# Mutating a minibinder against a DUF5678 protein

## The starting design

The starting design was an 88-residue minibinder, modelled against a DUF5678 domain-containing protein from Chloroflexota.

Starting binder: MSRLEIIREKIIKKLEEFLEKKGLLKVSEEIINNPLVGEDEMVFSVEIAIGKDENGNPILKPMPFIVDEDTSDDDIVKRKIKAIEALQ

Target: MYDIAERAEFIAKGQKVYEKLKGELEPAHEGEIVAIHPQSGDHFLGKSLNVADEKAFAKYPDQWLYFVRIGSPEATLPLKTW

Predicted starting complex, target first:
């Protein structure tokens, strides 16, 4: 687990990546899940948490990911998917 | 018992069997409640002790599981076992 400052920075980076993608994702994928790897800026789409996690894990195993339900500003989950 | 609860119980049982063989411990388990988790999904975490730090204190690692009704308990446990072995 990140310490408090590292966790806040991780979440902020993840949210910034989401904001850049928002215009693309929200019209076409509302209600779906995006897994964001904030360090790289990569993202992975899935209709469920499990699908988005599996895609992200294939490229970034054992790393923290920032999950967002597209179009739902309070539905976020930072999770290490090892 | 719901389908998701059955899947979770199978995962935990298989994980506990593996941990026992390796001399490792499951310390706790917790269902993660979060608005992102849909009605047909479950996220839970199992905290395991995977060794000791330089002061002899146990190193505790939370291991999350993301499941839905289509999740294979065998496949997800295999993935997690590989991850545990990589830390050893």
């Amino acid at each position: 687990m990140y310490d408090i400052a590292e966790r806040a920075e991780f979440i902020a980076k993840g949210q910034k990546v989401y904001e850049k993608l928002k215009g693309e994702l929200e019209p076409a994928h509302e209600g779906e899940i995006v897994a964001i790897h904030p360090q790289s800026g990569d993202h992975f789409l899935g209709k469920s948490l499990n699908v988005a996690d599996e895609k992200a894990f294939a490229k970034y195993p054992d790393q923290w990911l920032y999950f967002v339900r597209i179009g739902s500003p309070e539905a976020t989950l930072p999770l290490k998917t090892w | 018992m719901s389908r998701l609860e059955i899947i979770r119980e199978k995962i935990i049982k298989k994980l506990e069997e593996f941990l026992e063989k390796k001399g490792l411990l499951k310390v706790s388990e917790e269902i993660i409640n979060n608005p992102l988790v849909g009605e047909d999904e479950m996220v839970f975490s199992v905290e395991i002790a995977i060794g000791k730090d330089e002061n002899g204190n146990p190193i505790l690692k939370p291991m999350p599981f993301i499941v839905d009704e289509d999740t294979s308990d065998d496949d997800i446990v295999k993935r997690k076992i590989k991850a545990i072995e990589a830390l050893q």

A binder loop placed Leu36 in a largely hydrophobic patch formed by target Ile33, Leu49, Phe67, Val68, Ala75 and Thr76. Along the binder's third strand, Pro64 lay against target Leu79 and Lys80, while Ile66 reached a target helix at Leu49, Asn50 and Asp53. That strand and the binder's second helix both met Trp82, the target's last residue, and binder Arg79 formed a salt bridge with target Asp53.

All structures and effects on binding described here were computed, not measured. Each mutant was built on and compared with the baseline, the best design up to that point.

## E20K, E47N, K61E and P62D

Together, these mutations seemed to enhance predicted affinity greatly. Binder positions 20 and 47 had no stable contact with the target before or after. On the third strand, Glu61 still lay against target Trp82, and Asp62 kept the backbone hydrogen bond that proline had made to it. Binder Arg79 gained a hydrogen bond to the Trp82 backbone, but such modest changes hardly explain the gain, and no single mutation can be credited. This mutant became the baseline.

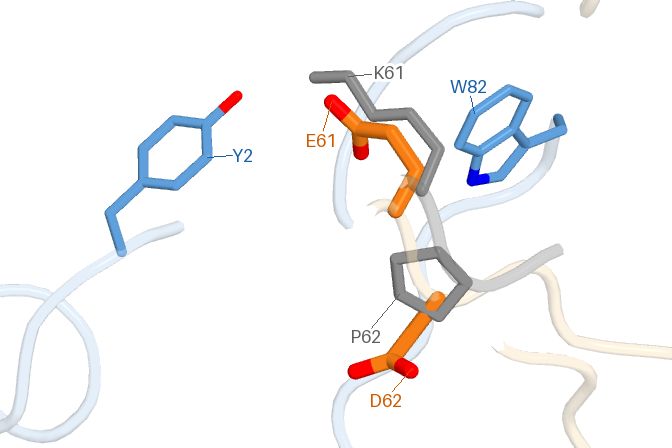
K61E and P62D near target Tyr2 and Trp82, with old side chains in gray, new ones in orange and target residues in blue. The close-ups each come from a single predicted structure, whose polar contacts are dashed; some don't hold up in repeat predictions, and the text doesn't count them.

## L36W

The L36W mutant's affinity was estimated to be far below the baseline's. Leucine had nestled in the target's hydrophobic patch, with a backbone hydrogen bond to target Arg69. With tryptophan, the binder could not be placed reliably. The large, rigid ring may not have fitted, and leucine stayed.

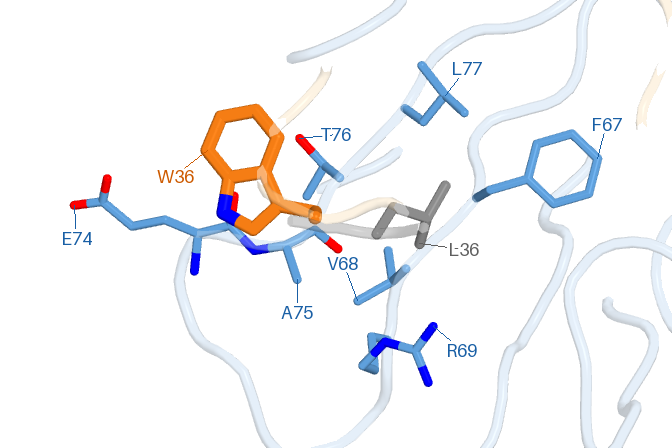
L36W beside target Phe67 to Arg69 and Glu74 to Leu77.

## D62Y

The bottom line on D62Y was much poorer predicted binding. Aspartate had made a backbone hydrogen bond to target Trp82, whereas tyrosine only grazed that residue and Leu79. Binder Leu36 also lost target Leu49, and binder Glu41 lost a salt bridge with target Arg69, suggesting that the ring shifted the wider interface. Aspartate was kept.

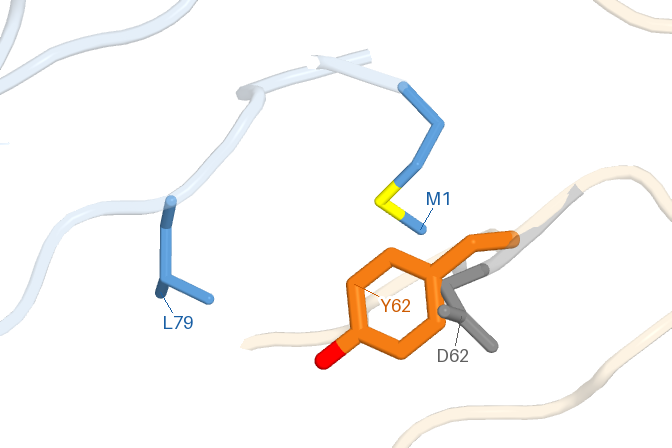
D62Y with target Met1 and Leu79.

## V43A

V43A appeared to diminish predicted affinity sharply. Valine, on the binder's second strand, had only brushed target Leu49 and Leu79, and alanine made no lasting contact. Yet binder Leu36 lost its hold on target Leu49 and Ala75, and its hydrogen bond to Arg69. Valine, which was retained, may have supported the interface from behind.

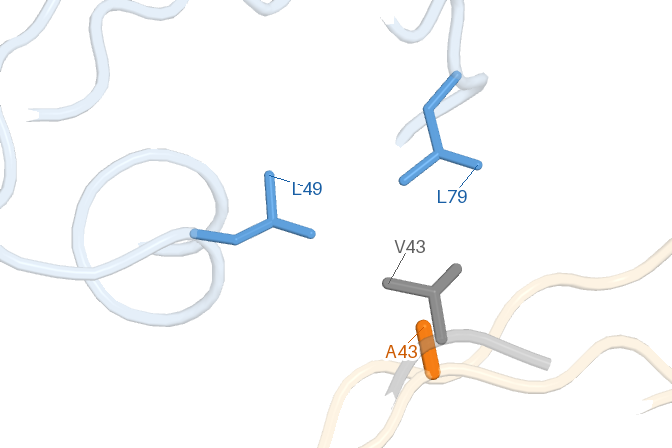
V43A with target Leu49 and Leu79.

## P35A, L36I, R79I and L87A

This mutant's affinity was estimated to be much lower than the baseline's. In the binder loop, Ala35 still met target Ala75, but Ile36 lacked leucine's contacts with target Ile33 and Leu49. In the second helix, Ile79 lost arginine's links to target Asp53, Phe57 and Trp82, and Ala87 no longer reached Trp82. Any of these losses could have mattered, and the set was dropped.

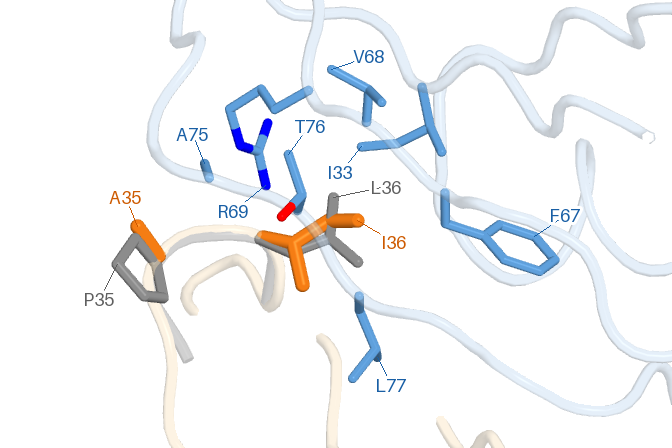
L36I and P35A with target Ile33, Phe67 to Arg69 and Ala75 to Leu77.

## P35R

The verdict on P35R was essentially unchanged predicted binding. Arginine preserved this loop position's contact with target Ala75 and added a salt bridge to Glu74, while binder Lys80 lost its hydrogen bond to target Trp82. Exposed charge pairs often gain little over contact with water, which may have applied here. Proline remained.

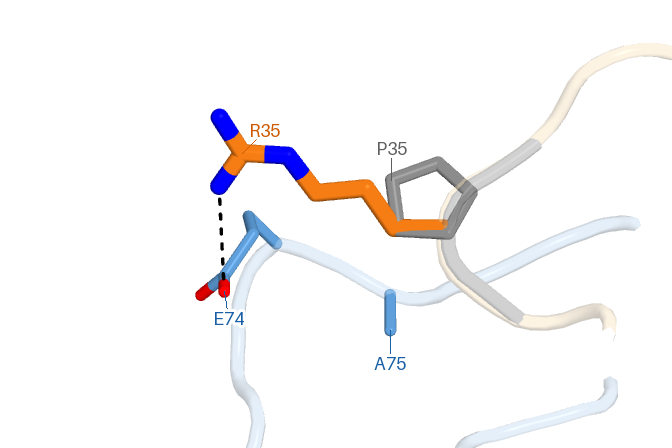
P35R beside target Glu74 and Ala75.

## I32M

I32M seemed to reduce computed affinity. In the binder loop, methionine settled against target Leu77, which isoleucine had only skimmed. However, binder Glu41 exchanged its salt bridge with target Arg69 for hydrogen bonds to the target backbone, and binder Arg79 lost its bond to target Trp82. These shifts may have outweighed the added packing, and the baseline stood.

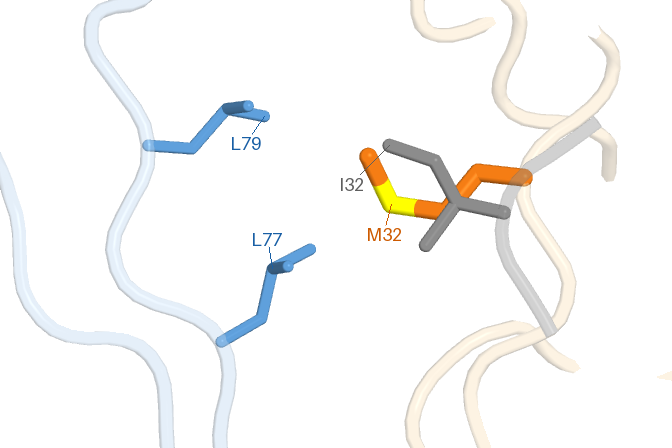
I32M near target Leu77 and Leu79.

## K80A

The K80A mutant's affinity was estimated to be higher than the baseline's. Lysine, in the binder's second helix, had lain against target Trp82 and hydrogen-bonded to its backbone; alanine kept only the packing. The third strand's backbone bond to Trp82 moved from binder Asp62 to Pro64, which also met target Thr81, and binder Pro35 gained a backbone bond to target Arg69. The smaller side chain perhaps let the target's tail settle more comfortably. K80A joined the baseline.

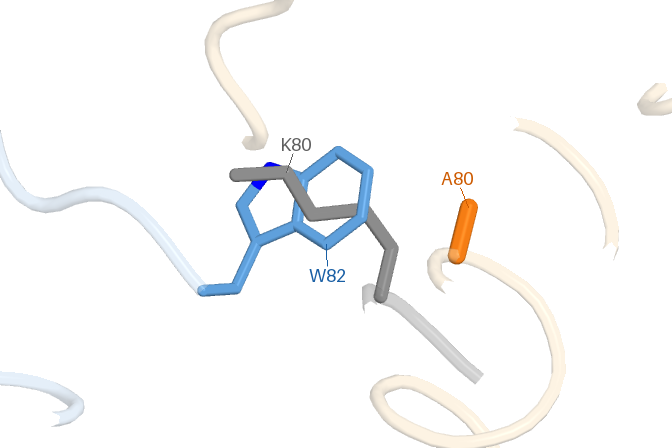
K80A next to target Trp82.

## L36E, V37A, E41K and A83E

The bottom line on this set was far poorer predicted binding. No dependable placement emerged, so the new contacts are unknown. Binder Val37 and Glu41 had touched the target only lightly, but Leu36 had occupied the hydrophobic patch and Ala83 had rested on target Trp82. Burying charge at either of those sites could be costly, though the effects were not separated. None was kept.

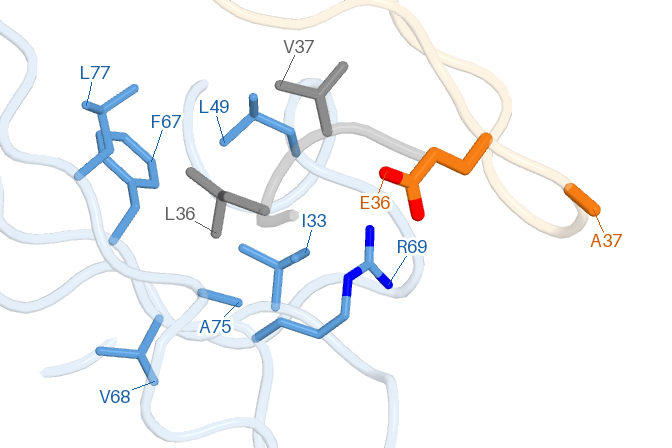
L36E and V37A laid onto the earlier design's pose, with target residues including Ile33, Leu49, Phe67 and Arg69.

## L36I

On its own, L36I seemed to leave predicted affinity intact. Isoleucine, equal to leucine in size and similarly nonpolar, reached the same target residues and kept the backbone hydrogen bond to Arg69. The earlier loss with P35A, L36I, R79I and L87A therefore probably came from the other mutations or from the combination. The baseline kept leucine.

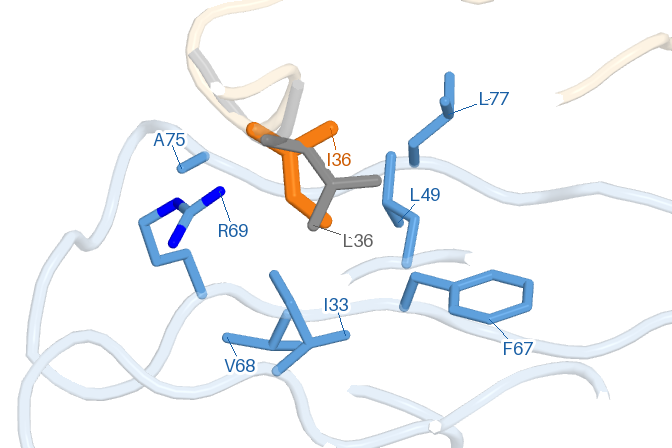
L36I among target Ile33, Leu49, Phe67 to Arg69, Ala75 and Leu77.

## S45G

The S45G mutant's estimated affinity was close to the baseline's. Neither serine nor glycine at this second-strand position engaged the target consistently. Glycine can loosen a strand, but no clear cost or benefit appeared, and serine stayed.

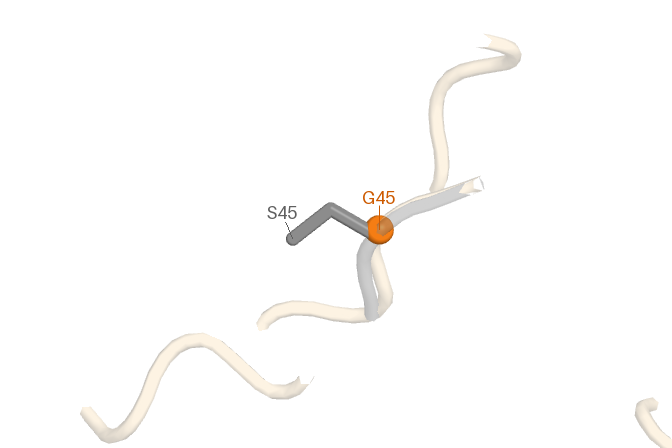
S45G, with no target residue close enough to be drawn.

## L36K

For L36K, the upshot was much weaker predicted binding. Lysine kept the backbone bond to target Arg69 and formed a salt bridge with Glu74, but of leucine's packing partners only Ala75 remained. The charge pair apparently could not repay the loss of hydrophobic contact, and lysine was not adopted.

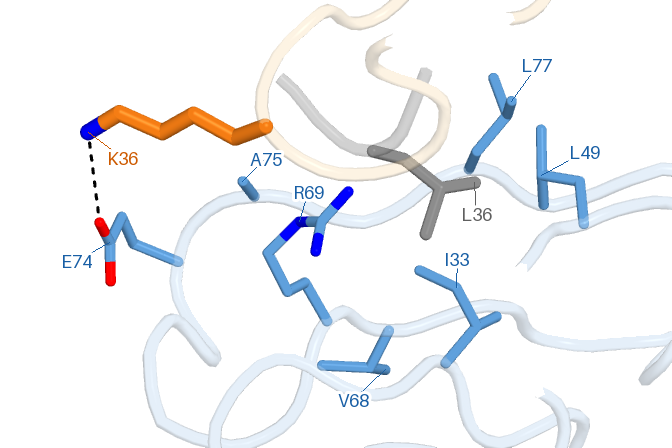
L36K with target residues including Ile33, Leu49, Arg69, Glu74 and Ala75.

## P35Q, P64M, F65R and I66N

These mutations appeared to lower modelled affinity severely. Binder Pro35 had touched target Ala75, while Pro64, Phe65 and Ile66 had presented a nonpolar stretch of strand to the target's tail and helix. The mutant had no trustworthy bound arrangement. Making that stretch more polar is a plausible cause, although no mutation was isolated. The baseline was unchanged.

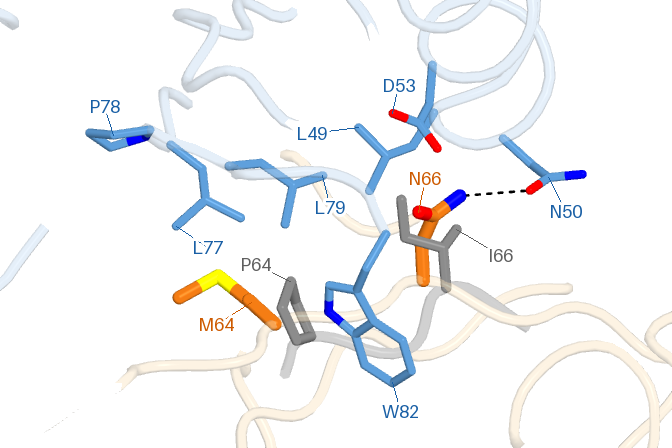
P64M and I66N with target Leu49, Asn50, Asp53, Leu77 to Leu79 and Trp82.

## R79Y

The R79Y mutant's affinity was estimated to fall far short of the baseline's. In this baseline, arginine lay along target Trp82 and hydrogen-bonded to its backbone. Tyrosine scarcely reached it, and binder Ile76 and Ala80 lost contact with it too. Arginine's long, flexible chain and hydrogen-bonding tip may suit the tail better than a stiff ring. Arginine was retained.

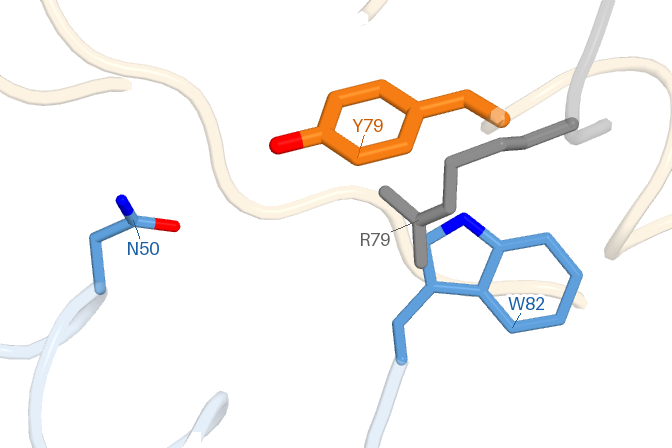
R79Y near target Asn50 and Trp82.

## L36Y, P64N, F65I and I66V

The bottom line here was a large loss of predicted binding. The set put a bulky ring where binder Leu36 had met the hydrophobic patch, and altered the third-strand residues facing the target's tail and helix. The binder's position was too uncertain to show which change did the harm. All were discarded.

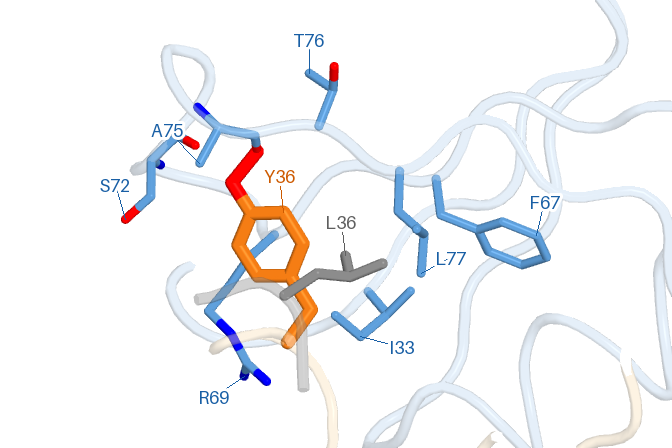
L36Y with target residues including Ile33, Phe67, Arg69 and Leu77.

## L36R

L36R seemed to diminish predicted affinity greatly. Arginine hydrogen-bonded to the backbone of target Phe67, Ser72, Pro73 and Ala75, but gave up leucine's packing against Ile33, Leu49 and Phe67. As with lysine, polar contacts appeared to be a poor substitute for nonpolar burial. Leucine stayed.

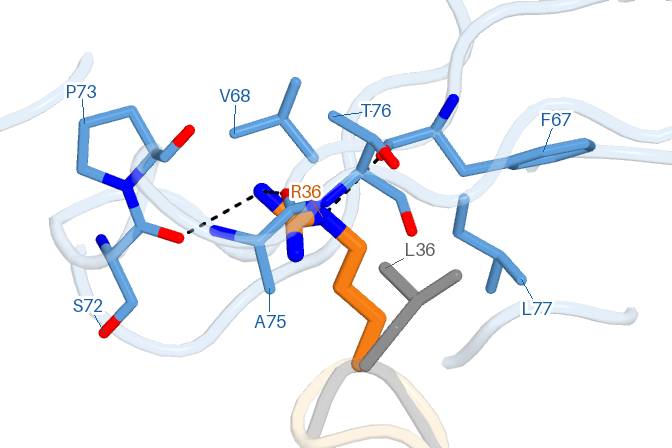
L36R with target Phe67, Val68, Ser72, Pro73 and Ala75 to Leu77.

## E41Q

The E41Q mutant's affinity was estimated to be lower than the baseline's. This loop glutamate had made only glancing contact with target Ser48, Leu49, Asn50 and Arg69. Glutamine gained a hydrogen bond to Asn50, but binder Leu36 slipped off target Arg69 and Leu77. Removing a negative charge near Arg69 may have contributed. Glutamate was kept.

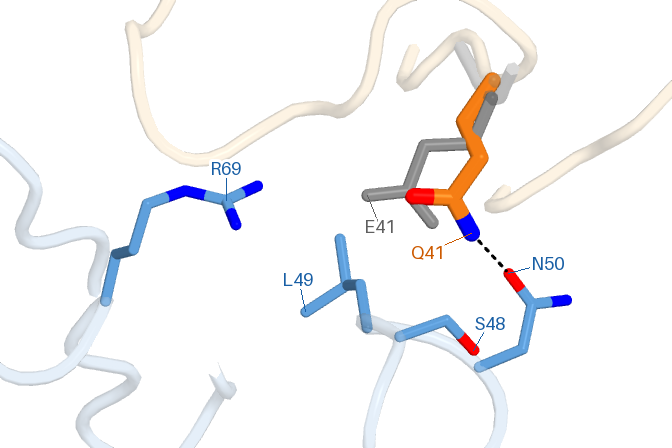
E41Q with target Ser48, Leu49, Asn50 and Arg69.

## K13E, V67I, D73P and A80K

The verdict on this combination was much poorer predicted binding. Binder positions 13, 67 and 73 had no persistent target contact in either form. Restored Lys80 regained its hydrogen bond to target Trp82, while binder Pro64 lost target Thr81 and binder Leu36 lost target Leu49. Reversing K80A probably contributed, but indirect effects of the others, such as proline in the second helix, cannot be excluded. The set was not carried forward.

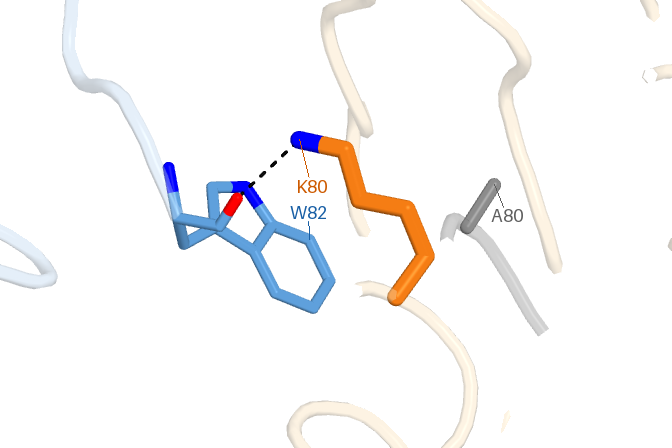
A80K beside target Trp82.

## The resulting design

The best design carried E20K, E47N, K61E, P62D and K80A, and was predicted to bind far better than the start, with a confidently modelled interface.

Final binder: MSRLEIIREKIIKKLEEFLKKKGLLKVSEEIINNPLVGEDEMVFSVNIAIGKDENGNPILEDMPFIVDEDTSDDDIVKRAIKAIEALQ

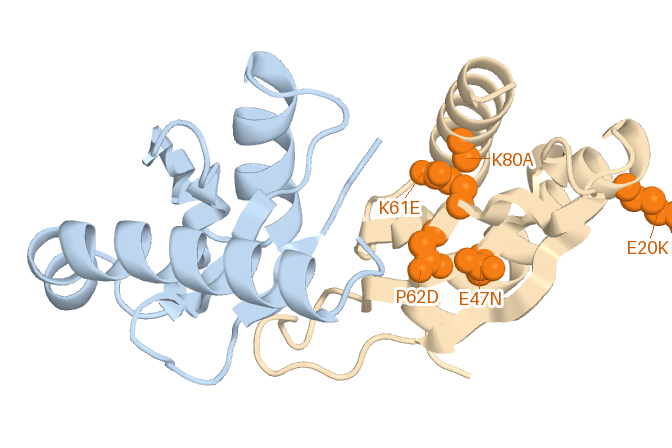
The whole final complex, with the target in pale blue, the binder in pale orange and side chains that differ from the start as orange spheres.

## What this target wants from a binder

The predictions favor a medium-sized, branched, nonpolar side chain at binder position 36, facing target Ile33, Leu49, Phe67 and Val68. Leucine and isoleucine both served, whereas tryptophan, lysine and arginine were heavily penalized.

They also favor a close fit around target Trp82, with arginine at binder position 79 and a small alanine at 80. Binder Met63, Phe65, Ile76 and Ala83 completed that nonpolar surface, Pro64 and Ile66 met the target's tail and helix, and Asp62 hydrogen-bonded to target Tyr2. Positions 64 to 66 and 83 were changed only in groups, so their individual preferences are less certain. At the margins, the predictions favor keeping Val43, Ile32 and the acidic Glu41, despite their light contacts.

The changes to avoid, on this computed evidence, are bulk or charge at binder position 36, tyrosine at 62 or 79, and trading hydrophobic packing for new salt bridges or hydrogen bonds.